# Interface changes in a nanobody designed against YajD

The target was YajD, a putative HNH nuclease.

Target sequence: MLKSCTYCGRIHDKKYICPQKKEALKKRQVKKKQGVSDFFHSSAKWTRKSKAIRERDHHLCQSCLHGLDGAGIRYTRDGLGVHHIVPISEDYDLRLDDDNLITLCRECHEKAESGSITRAALQAAVEAGR

The binder was a 119-residue nanobody (VHH).

Starting sequence: EVQLVESGGGVVQPGGSLRLSCAASGSISSINAMYWYRQAAGIERELIATIIGGSYTWYVDSVKGRFTISRDNSENTMYLQMNSLRAEDTGLYYCAAMIRVKGEIGLYWGQGTLVTVSS

In silico complex, binder last:
């Protein structure tokens, strides 16, 4: 059955998934995963866990403390947040695991997200602190 | 290859002292941090002292005031001075270090040195 497609504007079979529809469905899935992450980060369990991790990490960016980004050892106390080494969207079961959580400043958090600071380096810093 | 070698373990009476050494060797770009761990029989390995760079130090409460970690600025060697030793300090002591090799940073471990505190 042919019908007008709301994604690409062309007429094609209703069972055919055009590239524009495929991209829209992919973006919808990404938004759904981000929504789960946002809900978790507002939870009371996360608030308590993130406070405990910052205390474990002595209220210092662990990447700066260990020089993980190659920019030298430094003591960064401002702009701290708790980073998931393996993101919630990849493995939800690790969301509260102490070994998957590390305190980072904003700059190093961005470097961890981009992969400039590797997961292996972050895991080594957590292991060293235990 | 990078190696960490501990030395200085032995048998000592309660109240006694020991000084442990950890020497790092190999193709090392930098040693960013060094650590002492201990492991008593049947217990998981525990971090007891940390030195980062040459000046930041941390100690677990059970050894604070009795143990001193230090590092020679010109050498790839750190030390653990252990005073007022107690029976519960008995265990296998490991050094570890956060080492950069050719731009990659990672955690390296020694083989351990045994400390026995016995009357």
């Amino acid at each position: 059955m042919l019908k007008s497609c709301t994604y690409c504007g062309r007429i094609h079979d209703k069972k055919y998934i055009c590239p524009q529809k495929k991209e829209a469905l992919k973006k919808r899935q990404v938004k759904k995963k981000q929504g789960v992450s946002d809900f978790f980060h507002s939870s009371a369990k996360w608030t308590r866990k993130s406070k405990a991790i910052r205390e474990r990490d002595h209220h210092l960016c662990q990447s700066c403390l260990h020089g993980l980004d190659g920019a030298g050892i430094r003591y960064t106390r401002d702009g701290l947040g708790v980073h998931h080494i393996v993101p919630i969207s990849e493995d939800y079961d690790l969301r509260l695991d102490d070994d998957n959580l590390i305190t980072l400043c904003r700059e190093c958090h961005e470097k961890a997200e981009s992969g400039s600071i590797t997961r292996a380096a972050l895991q080594a810093a957590v292991e060293a602190g235990r | 290859e990078v190696q960490l070698v501990e030395s200085g373990g032995g048998v000592v009476q309660p109240g006694g002292s020991l000084r442990l050494s950890c020497a790092a060797s190999g193709s090392i770009s930098s040693i960013n941090a060094m650590y002492w761990y201990r492991q008593a029989a049947g217990i998981e390995r525990e971090l007891i002292a940390t030195i980062i760079g040459g000046s930041y130090t941390w100690y677990v409460d059970s050894v604070k005031g009795r143990f001193t970690i230090s590092r020679d600025n010109s050498e790839n060697t750190m030390y653990l001075q252990m005073n007022s030793l107690r029976a519960e300090d008995t265990g296998l002591y490991y050094c570890a270090a956060m080492i950069r090799v050719k731009g990659e940073i990672g955690l390296y471990w020694g083989q351990g040195t045994l400390v026995t505190v016995s009357s």

The site comprised two stretches of YajD: one around the helical residues Leu65 and His66 and the following loop to Tyr75, the other at the last helix and the tail ending in Arg130. The starting nanobody met the first with all three complementarity-determining regions (CDRs), and the second with CDR1, CDR3 and framework residues. Numbering is sequential along each chain and follows no antibody scheme.

All structures and effects on binding came from computational prediction, not laboratory measurement. Each step changed the current lead, the best design up to that point, and was compared with it.

## Step 1: G53Y

G53Y in CDR2 was predicted to favor binding. Gly53 had only grazed target Ile73, whereas tyrosine packed against it, plausibly covering more of that hydrophobic side chain. Binder Met98 also gained contact with target His66. The change was carried forward.

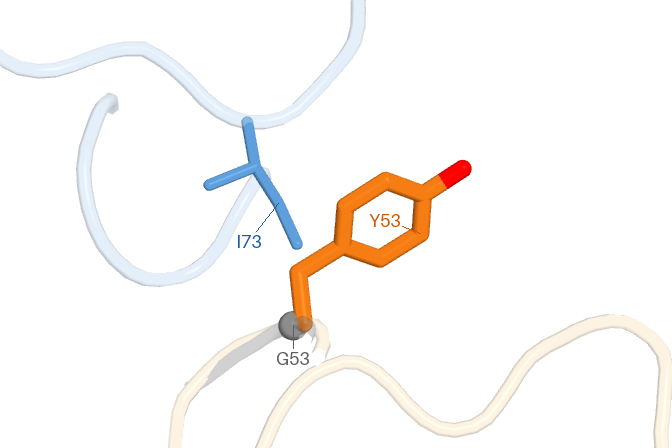
G53Y beside target Ile73, with the old side chain gray, the new one orange and target residues blue. The close-ups each come from a single predicted structure, whose polar contacts are dashed; the description keeps to bonds found in a majority of the models.

## Step 2: W58D

With W58D in CDR2, predicted binding went up. Trp58 had rested against target His58, and aspartate formed a hydrogen bond to it instead. A carboxylate can suit a histidine ring, although the gain might also have reflected removal of the bulky indole. The change was kept.

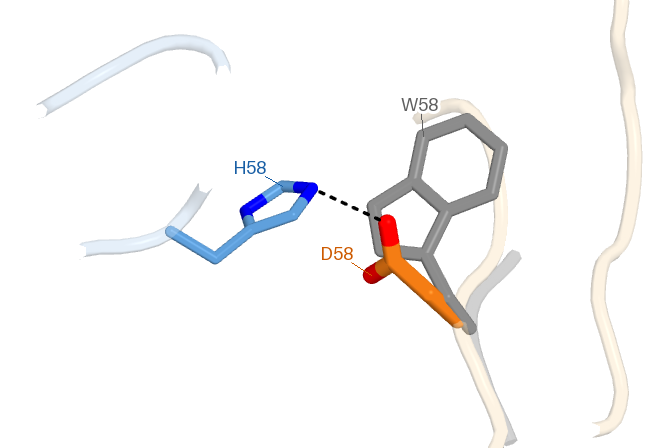
W58D beside target His58.

## Step 3: I52V+M98D+R100Q+I105V

Once I52V+M98D+R100Q+I105V was in the sequence, predicted affinity was far lower, and no reliable binding geometry emerged. In the current lead, CDR2 Ile52 touched target Leu65, His66 and Ile73. In CDR3, Met98 lay against target Ala124 and Ala125, Arg100 hydrogen-bonded to the backbone of target Gly67 and Leu68, and Ile105 met that same leucine. A charge facing the alanines may have been costly, but the changes could not be separated. None was kept.

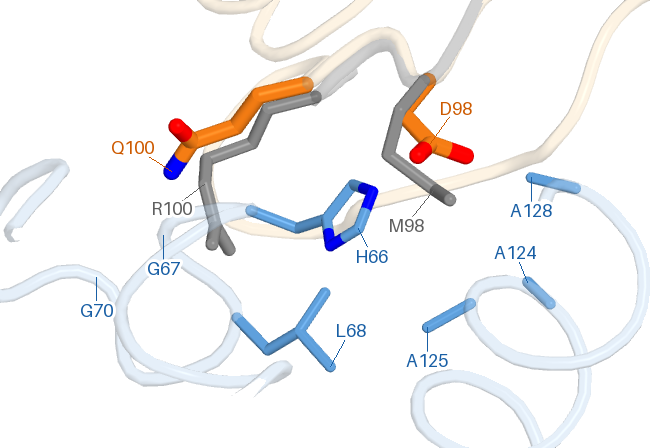
M98D and R100Q overlaid on the earlier pose, near target His66, Gly67, Leu68, Ala124 and Ala125.

## Step 4: Y53D+Y56F+D58T

Y53D+Y56F+D58T in CDR2 favored binding in the model. Phe56 retained the tyrosine's contacts with target Leu60 and Tyr75 and added target His58 and Leu65. Asp53 only skimmed target Ile73 and Tyr75, and Thr58 gave up the hydrogen bond to target His58. Broader packing by the less polar ring may have outweighed those losses, though Y56F was not tested alone. This variant became the current lead.

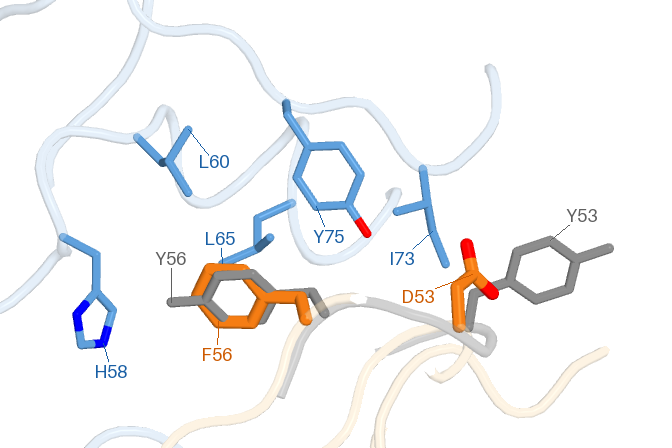
Y56F and Y53D with target His58, Leu60, Leu65, Ile73 and Tyr75.

## Step 5: A33N+D53G+G54D+T58D

When A33N+D53G+G54D+T58D was made, computed binding went up. In CDR1, Ala33 had scarcely reached target His66, while Asn33 hydrogen-bonded to it and to the backbone of target Leu65. In CDR2, the restored Gly53 grazed target Ile73, and neither Asp54 nor Asp58 held a steady contact. The new amide was therefore a plausible contributor, although its effect was not isolated.

Nearby, binder Tyr35 gained contact with target Gly129, and the hydrogen bond from framework Tyr37 moved along the target backbone from Ala128 to Gly129. Binder Ile52 exchanged target Ile73 for Tyr75, and binder Phe56 lost target Leu60. All four changes were carried forward.

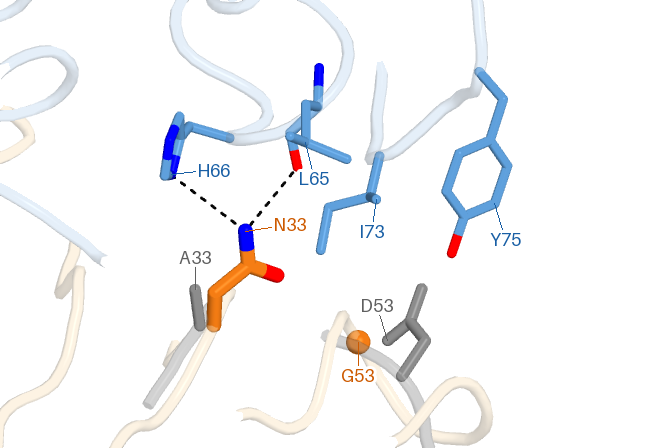
A33N and D53G with target Leu65, His66, Ile73 and Tyr75.

## Step 6: Y35R

Once Y35R was in CDR1, expected affinity was far lower, and the nanobody could not be placed with confidence. Tyr35 had hydrogen-bonded to target His66 while packing against target Ala128 and Gly129, bridging both stretches of the site. Flexible, charged arginine probably could not replace that rigid ring and its hydroxyl. Tyrosine was retained.

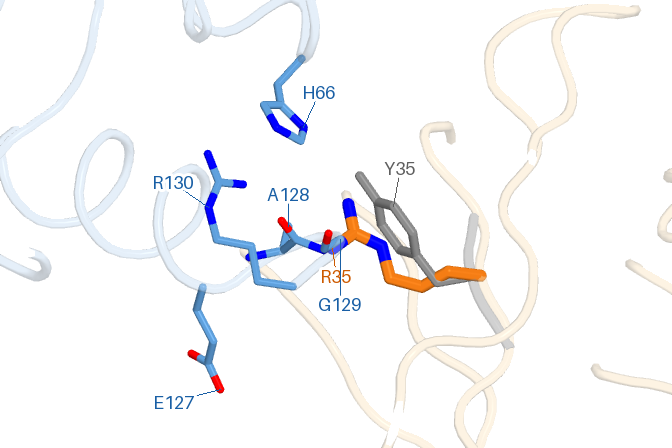
Y35R overlaid on the earlier pose, near target His66 and Glu127 to Arg130.

## Step 7: N33S+F56L+M98L

N33S+F56L+M98L, spanning all three CDRs, was predicted to disfavor binding. Ser33 lost the asparagine's hydrogen bonds and only brushed target His66. Leu56 packed against target Tyr75, which Phe56 had by then hardly touched, and Leu98 kept the methionine's contacts with target His66, Ala124 and Ala128.

Elsewhere in the binder, Tyr35 lost its hydrogen bond to target His66, Asn32 lost target Ile73 and Ile52 lost target Tyr75, while Ile105 gained target Ala121. The depleted hydrogen bonding around the histidine offered a likely, though unproven, explanation. The variant was dropped.

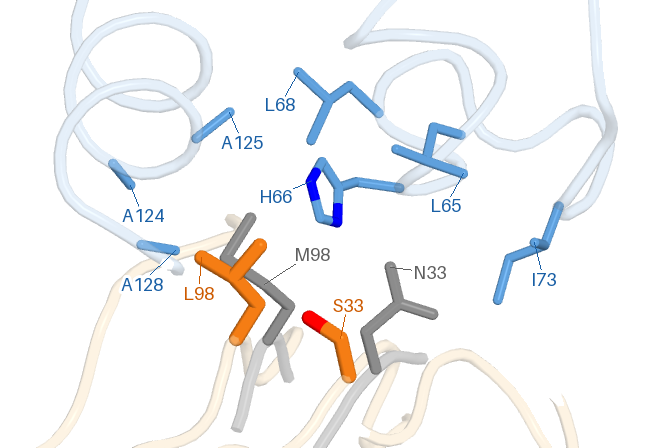
M98L and N33S with target Leu65, His66, Ala124 and Ala128.

## Step 8: N32V

With N32V in CDR1, predicted binding fell sharply, leaving no dependable complex. Asn32 had hydrogen-bonded to the backbone of target His66 and leaned on target Ile73. A valine side chain cannot form that bond, which suggested that nonpolar contact alone was insufficient here. Asparagine stayed.

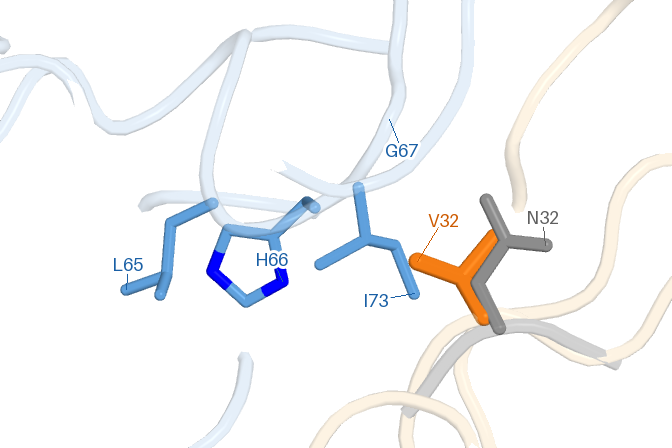
N32V overlaid on the earlier pose, near target Leu65, His66, Gly67 and Ile73.

## Step 9: M98I

Once M98I was in CDR3, modelled affinity was far lower and the binding orientation was uncertain. Met98 had fitted among target His66, Ala124 and Ala128. Leucine had preserved those contacts in step 7, so isoleucine's branching next to the backbone may have been the obstacle. The change was discarded.

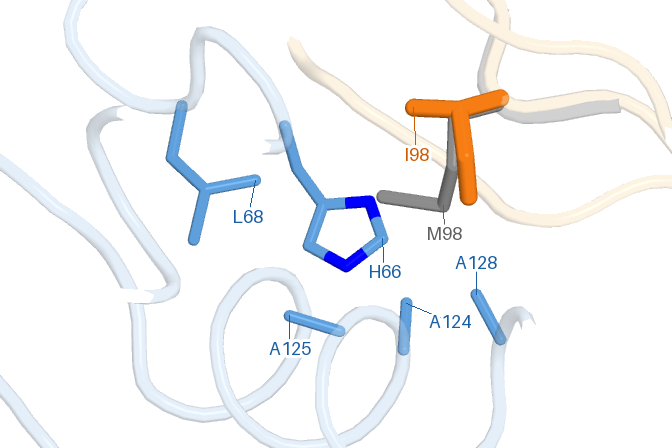
M98I overlaid on the earlier pose, near target His66, Leu68, Ala124, Ala125 and Ala128.

## Step 10: N32T+Y35I+L107R

N32T+Y35I+L107R strongly disfavored binding in the prediction, which gave no trustworthy arrangement. It replaced two CDR1 residues that had hydrogen-bonded to target His66, along with CDR3 Leu107, which had packed against target Glu127 and Ala128. Arginine can pair with glutamate, but any such benefit did not rescue this combination. The current lead stood.

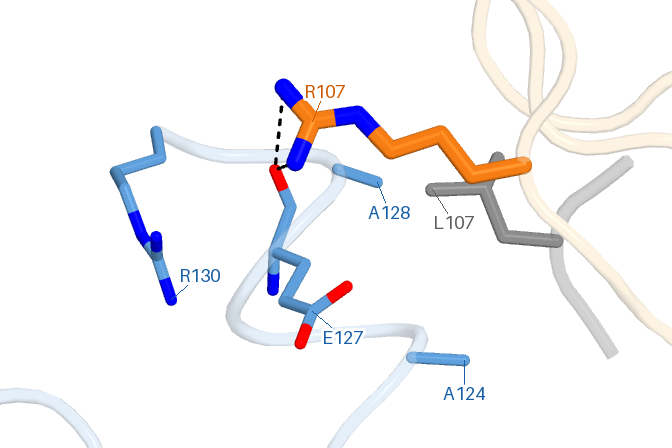
L107R with target Ala124, Glu127, Ala128 and Arg130.

## Step 11: Y35N+F56V+E104L+I105Y

When Y35N+F56V+E104L+I105Y was made, predicted binding dropped steeply, and new contacts could not be assigned. Binder Phe56 and Glu104 had only brushed target Tyr75 and Thr118, respectively, whereas Ile105 had packed against target Leu68. Losing the bridging Tyr35 ring or crowding position 105 could each have contributed. No change was kept.

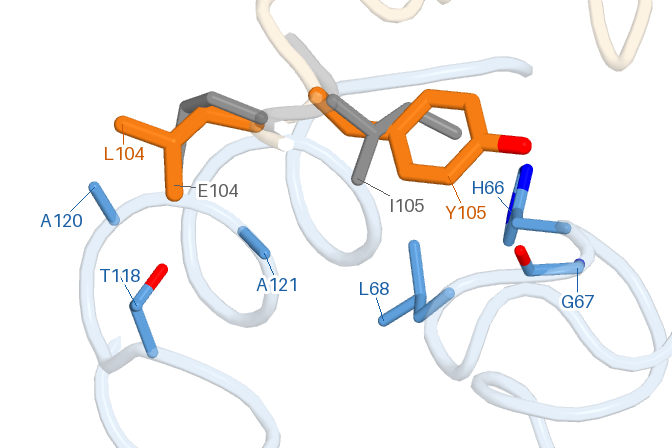
I105Y and E104L overlaid on the earlier pose, near target Leu68, Thr118 and Ala121.

## Step 12: N32Y

Once N32Y was in CDR1, computed affinity was far lower, with no credible docking. Tyrosine can donate a hydrogen bond, but it was probably too large to reproduce the asparagine's approach to the backbone of target His66. The change was dropped.

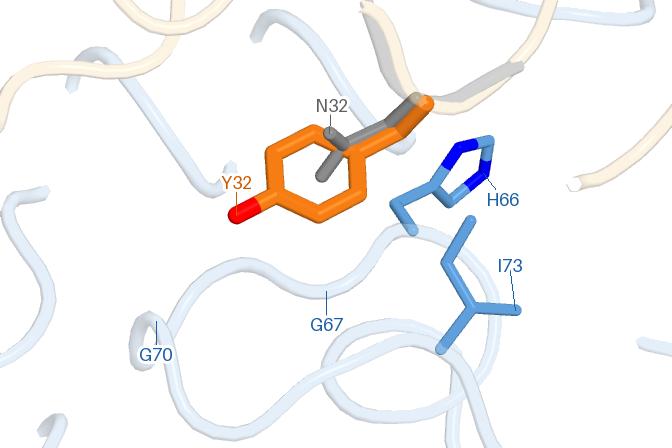
N32Y overlaid on the earlier pose, near target His66, Gly67, Gly70 and Ile73.

## Step 13: I52W+E104Y+L107Y

I52W+E104Y+L107Y in CDR2 and CDR3 was predicted to disfavor binding heavily, and the complex was poorly defined. Ile52 had fitted against target Leu65 and Tyr75, and Leu107 against target Glu127 and Ala128, while Glu104 was peripheral. Aromatic rings may have overfilled the two packed positions. The variant was set aside.

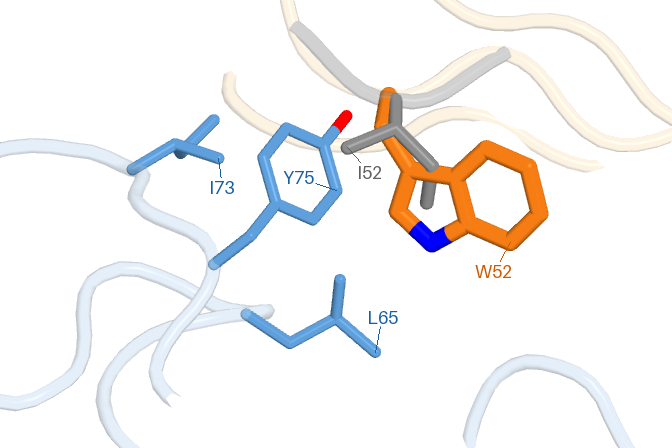
I52W overlaid on the earlier pose, near target Leu65, Ile73 and Tyr75.

## Step 14: N32R+I52L+R100S

With N32R+I52L+R100S, modelled binding went far down, and no placement was reliable. Binder Asn32 and Arg100 had together hydrogen-bonded to the target backbone from His66 to Leu68. Replacing both probably loosened that hold, and leucine at 52 may also have fitted differently against target Leu65 and Tyr75. The current lead remained.

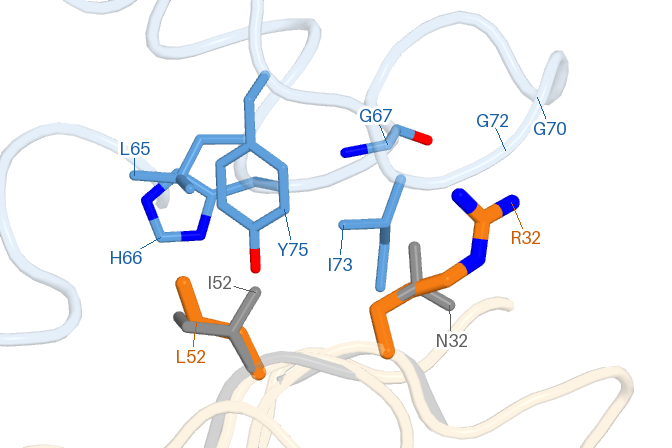
N32R and I52L overlaid on the earlier pose, near target Leu65, His66, Ile73 and Tyr75.

## Step 15: N32L+Y35H+M98I

Once N32L+Y35H+M98I was in the sequence, predicted affinity was far lower, and the nanobody adopted a different pose. All three original residues had contacted target His66. Instead, Leu32 met target Gly129, His35 met target Ile73, and Ile98 met target Leu65 and Ile73. These contacts likely reflected loss of the original fit, which M98I alone had already disrupted. The variant was discarded.

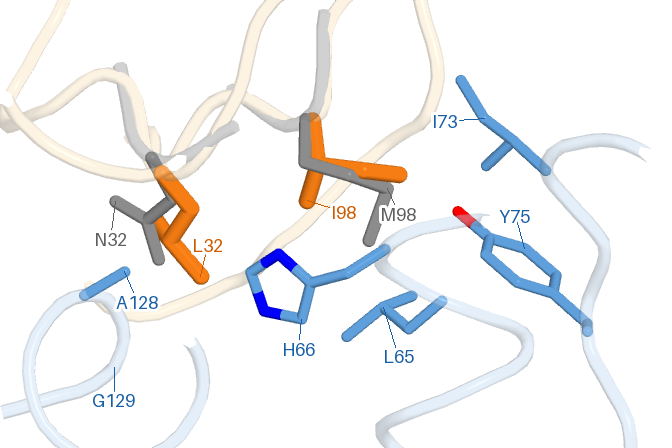
M98I and N32L with the old binder overlaid on the new pose, near target Leu65, His66, Ile73 and Gly129.

## Step 16: I105V

I105V in CDR3 had a roughly neutral influence on predicted binding. Valine kept the contact with target Leu68, suggesting that isoleucine's extra carbon was dispensable. Binder Met98 gained contact with target Ala125, and binder Glu104 with target Thr118, without evident benefit. Ile105 was retained.

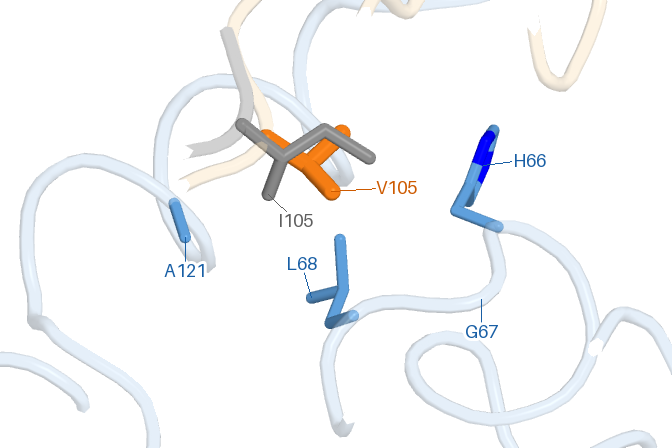
I105V with target His66, Gly67, Leu68 and Ala121.

## Final design

The best design came from step 5 and carried A33N+G54D+Y56F+W58D relative to the start. Its predicted binding was far better than the starting nanobody's, and its interface was modelled with confidence.

Final sequence: EVQLVESGGGVVQPGGSLRLSCAASGSISSINNMYWYRQAAGIERELIATIIGDSFTDYVDSVKGRFTISRDNSENTMYLQMNSLRAEDTGLYYCAAMIRVKGEIGLYWGQGTLVTVSS

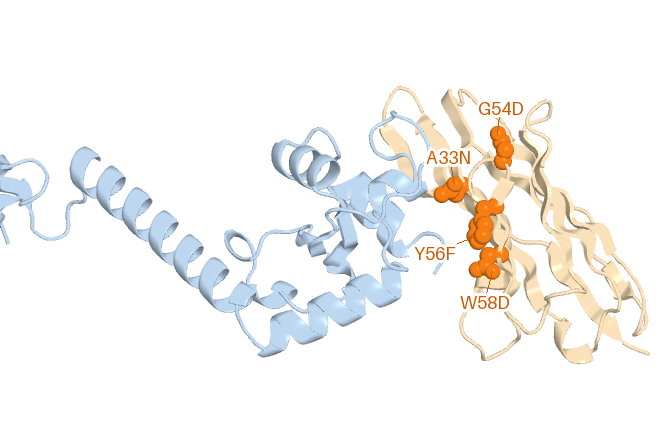
The final complex, with the target pale blue, the binder pale orange and side chains differing from the start as orange spheres.

## What YajD wants from a binder

The predictions favored a CDR1 hydrogen-bond network around target His66, with compact amides at binder positions 32 and 33 and tyrosine at 35. Framework Tyr37 and CDR3 Arg100 added hydrogen bonds to the target backbone, though neither was varied alone.

Around this network, the favored design used moderately sized nonpolar side chains: unbranched Met98 against target His66, Ala124 and Ala128, Ile52 against target Leu65 and Tyr75, isoleucine or valine at 105 against target Leu68, and Leu47 and Leu107 along the target's C-terminal end. Binder positions 53, 54, 56 and 58 appeared more permissive.

The clearest changes to avoid were valine or tyrosine at 32, arginine at 35 and isoleucine at 98, each of which alone sharply lowered predicted binding. Large rings at 52 and 107 and a charge at 98 also fared poorly, but were tested only in combinations.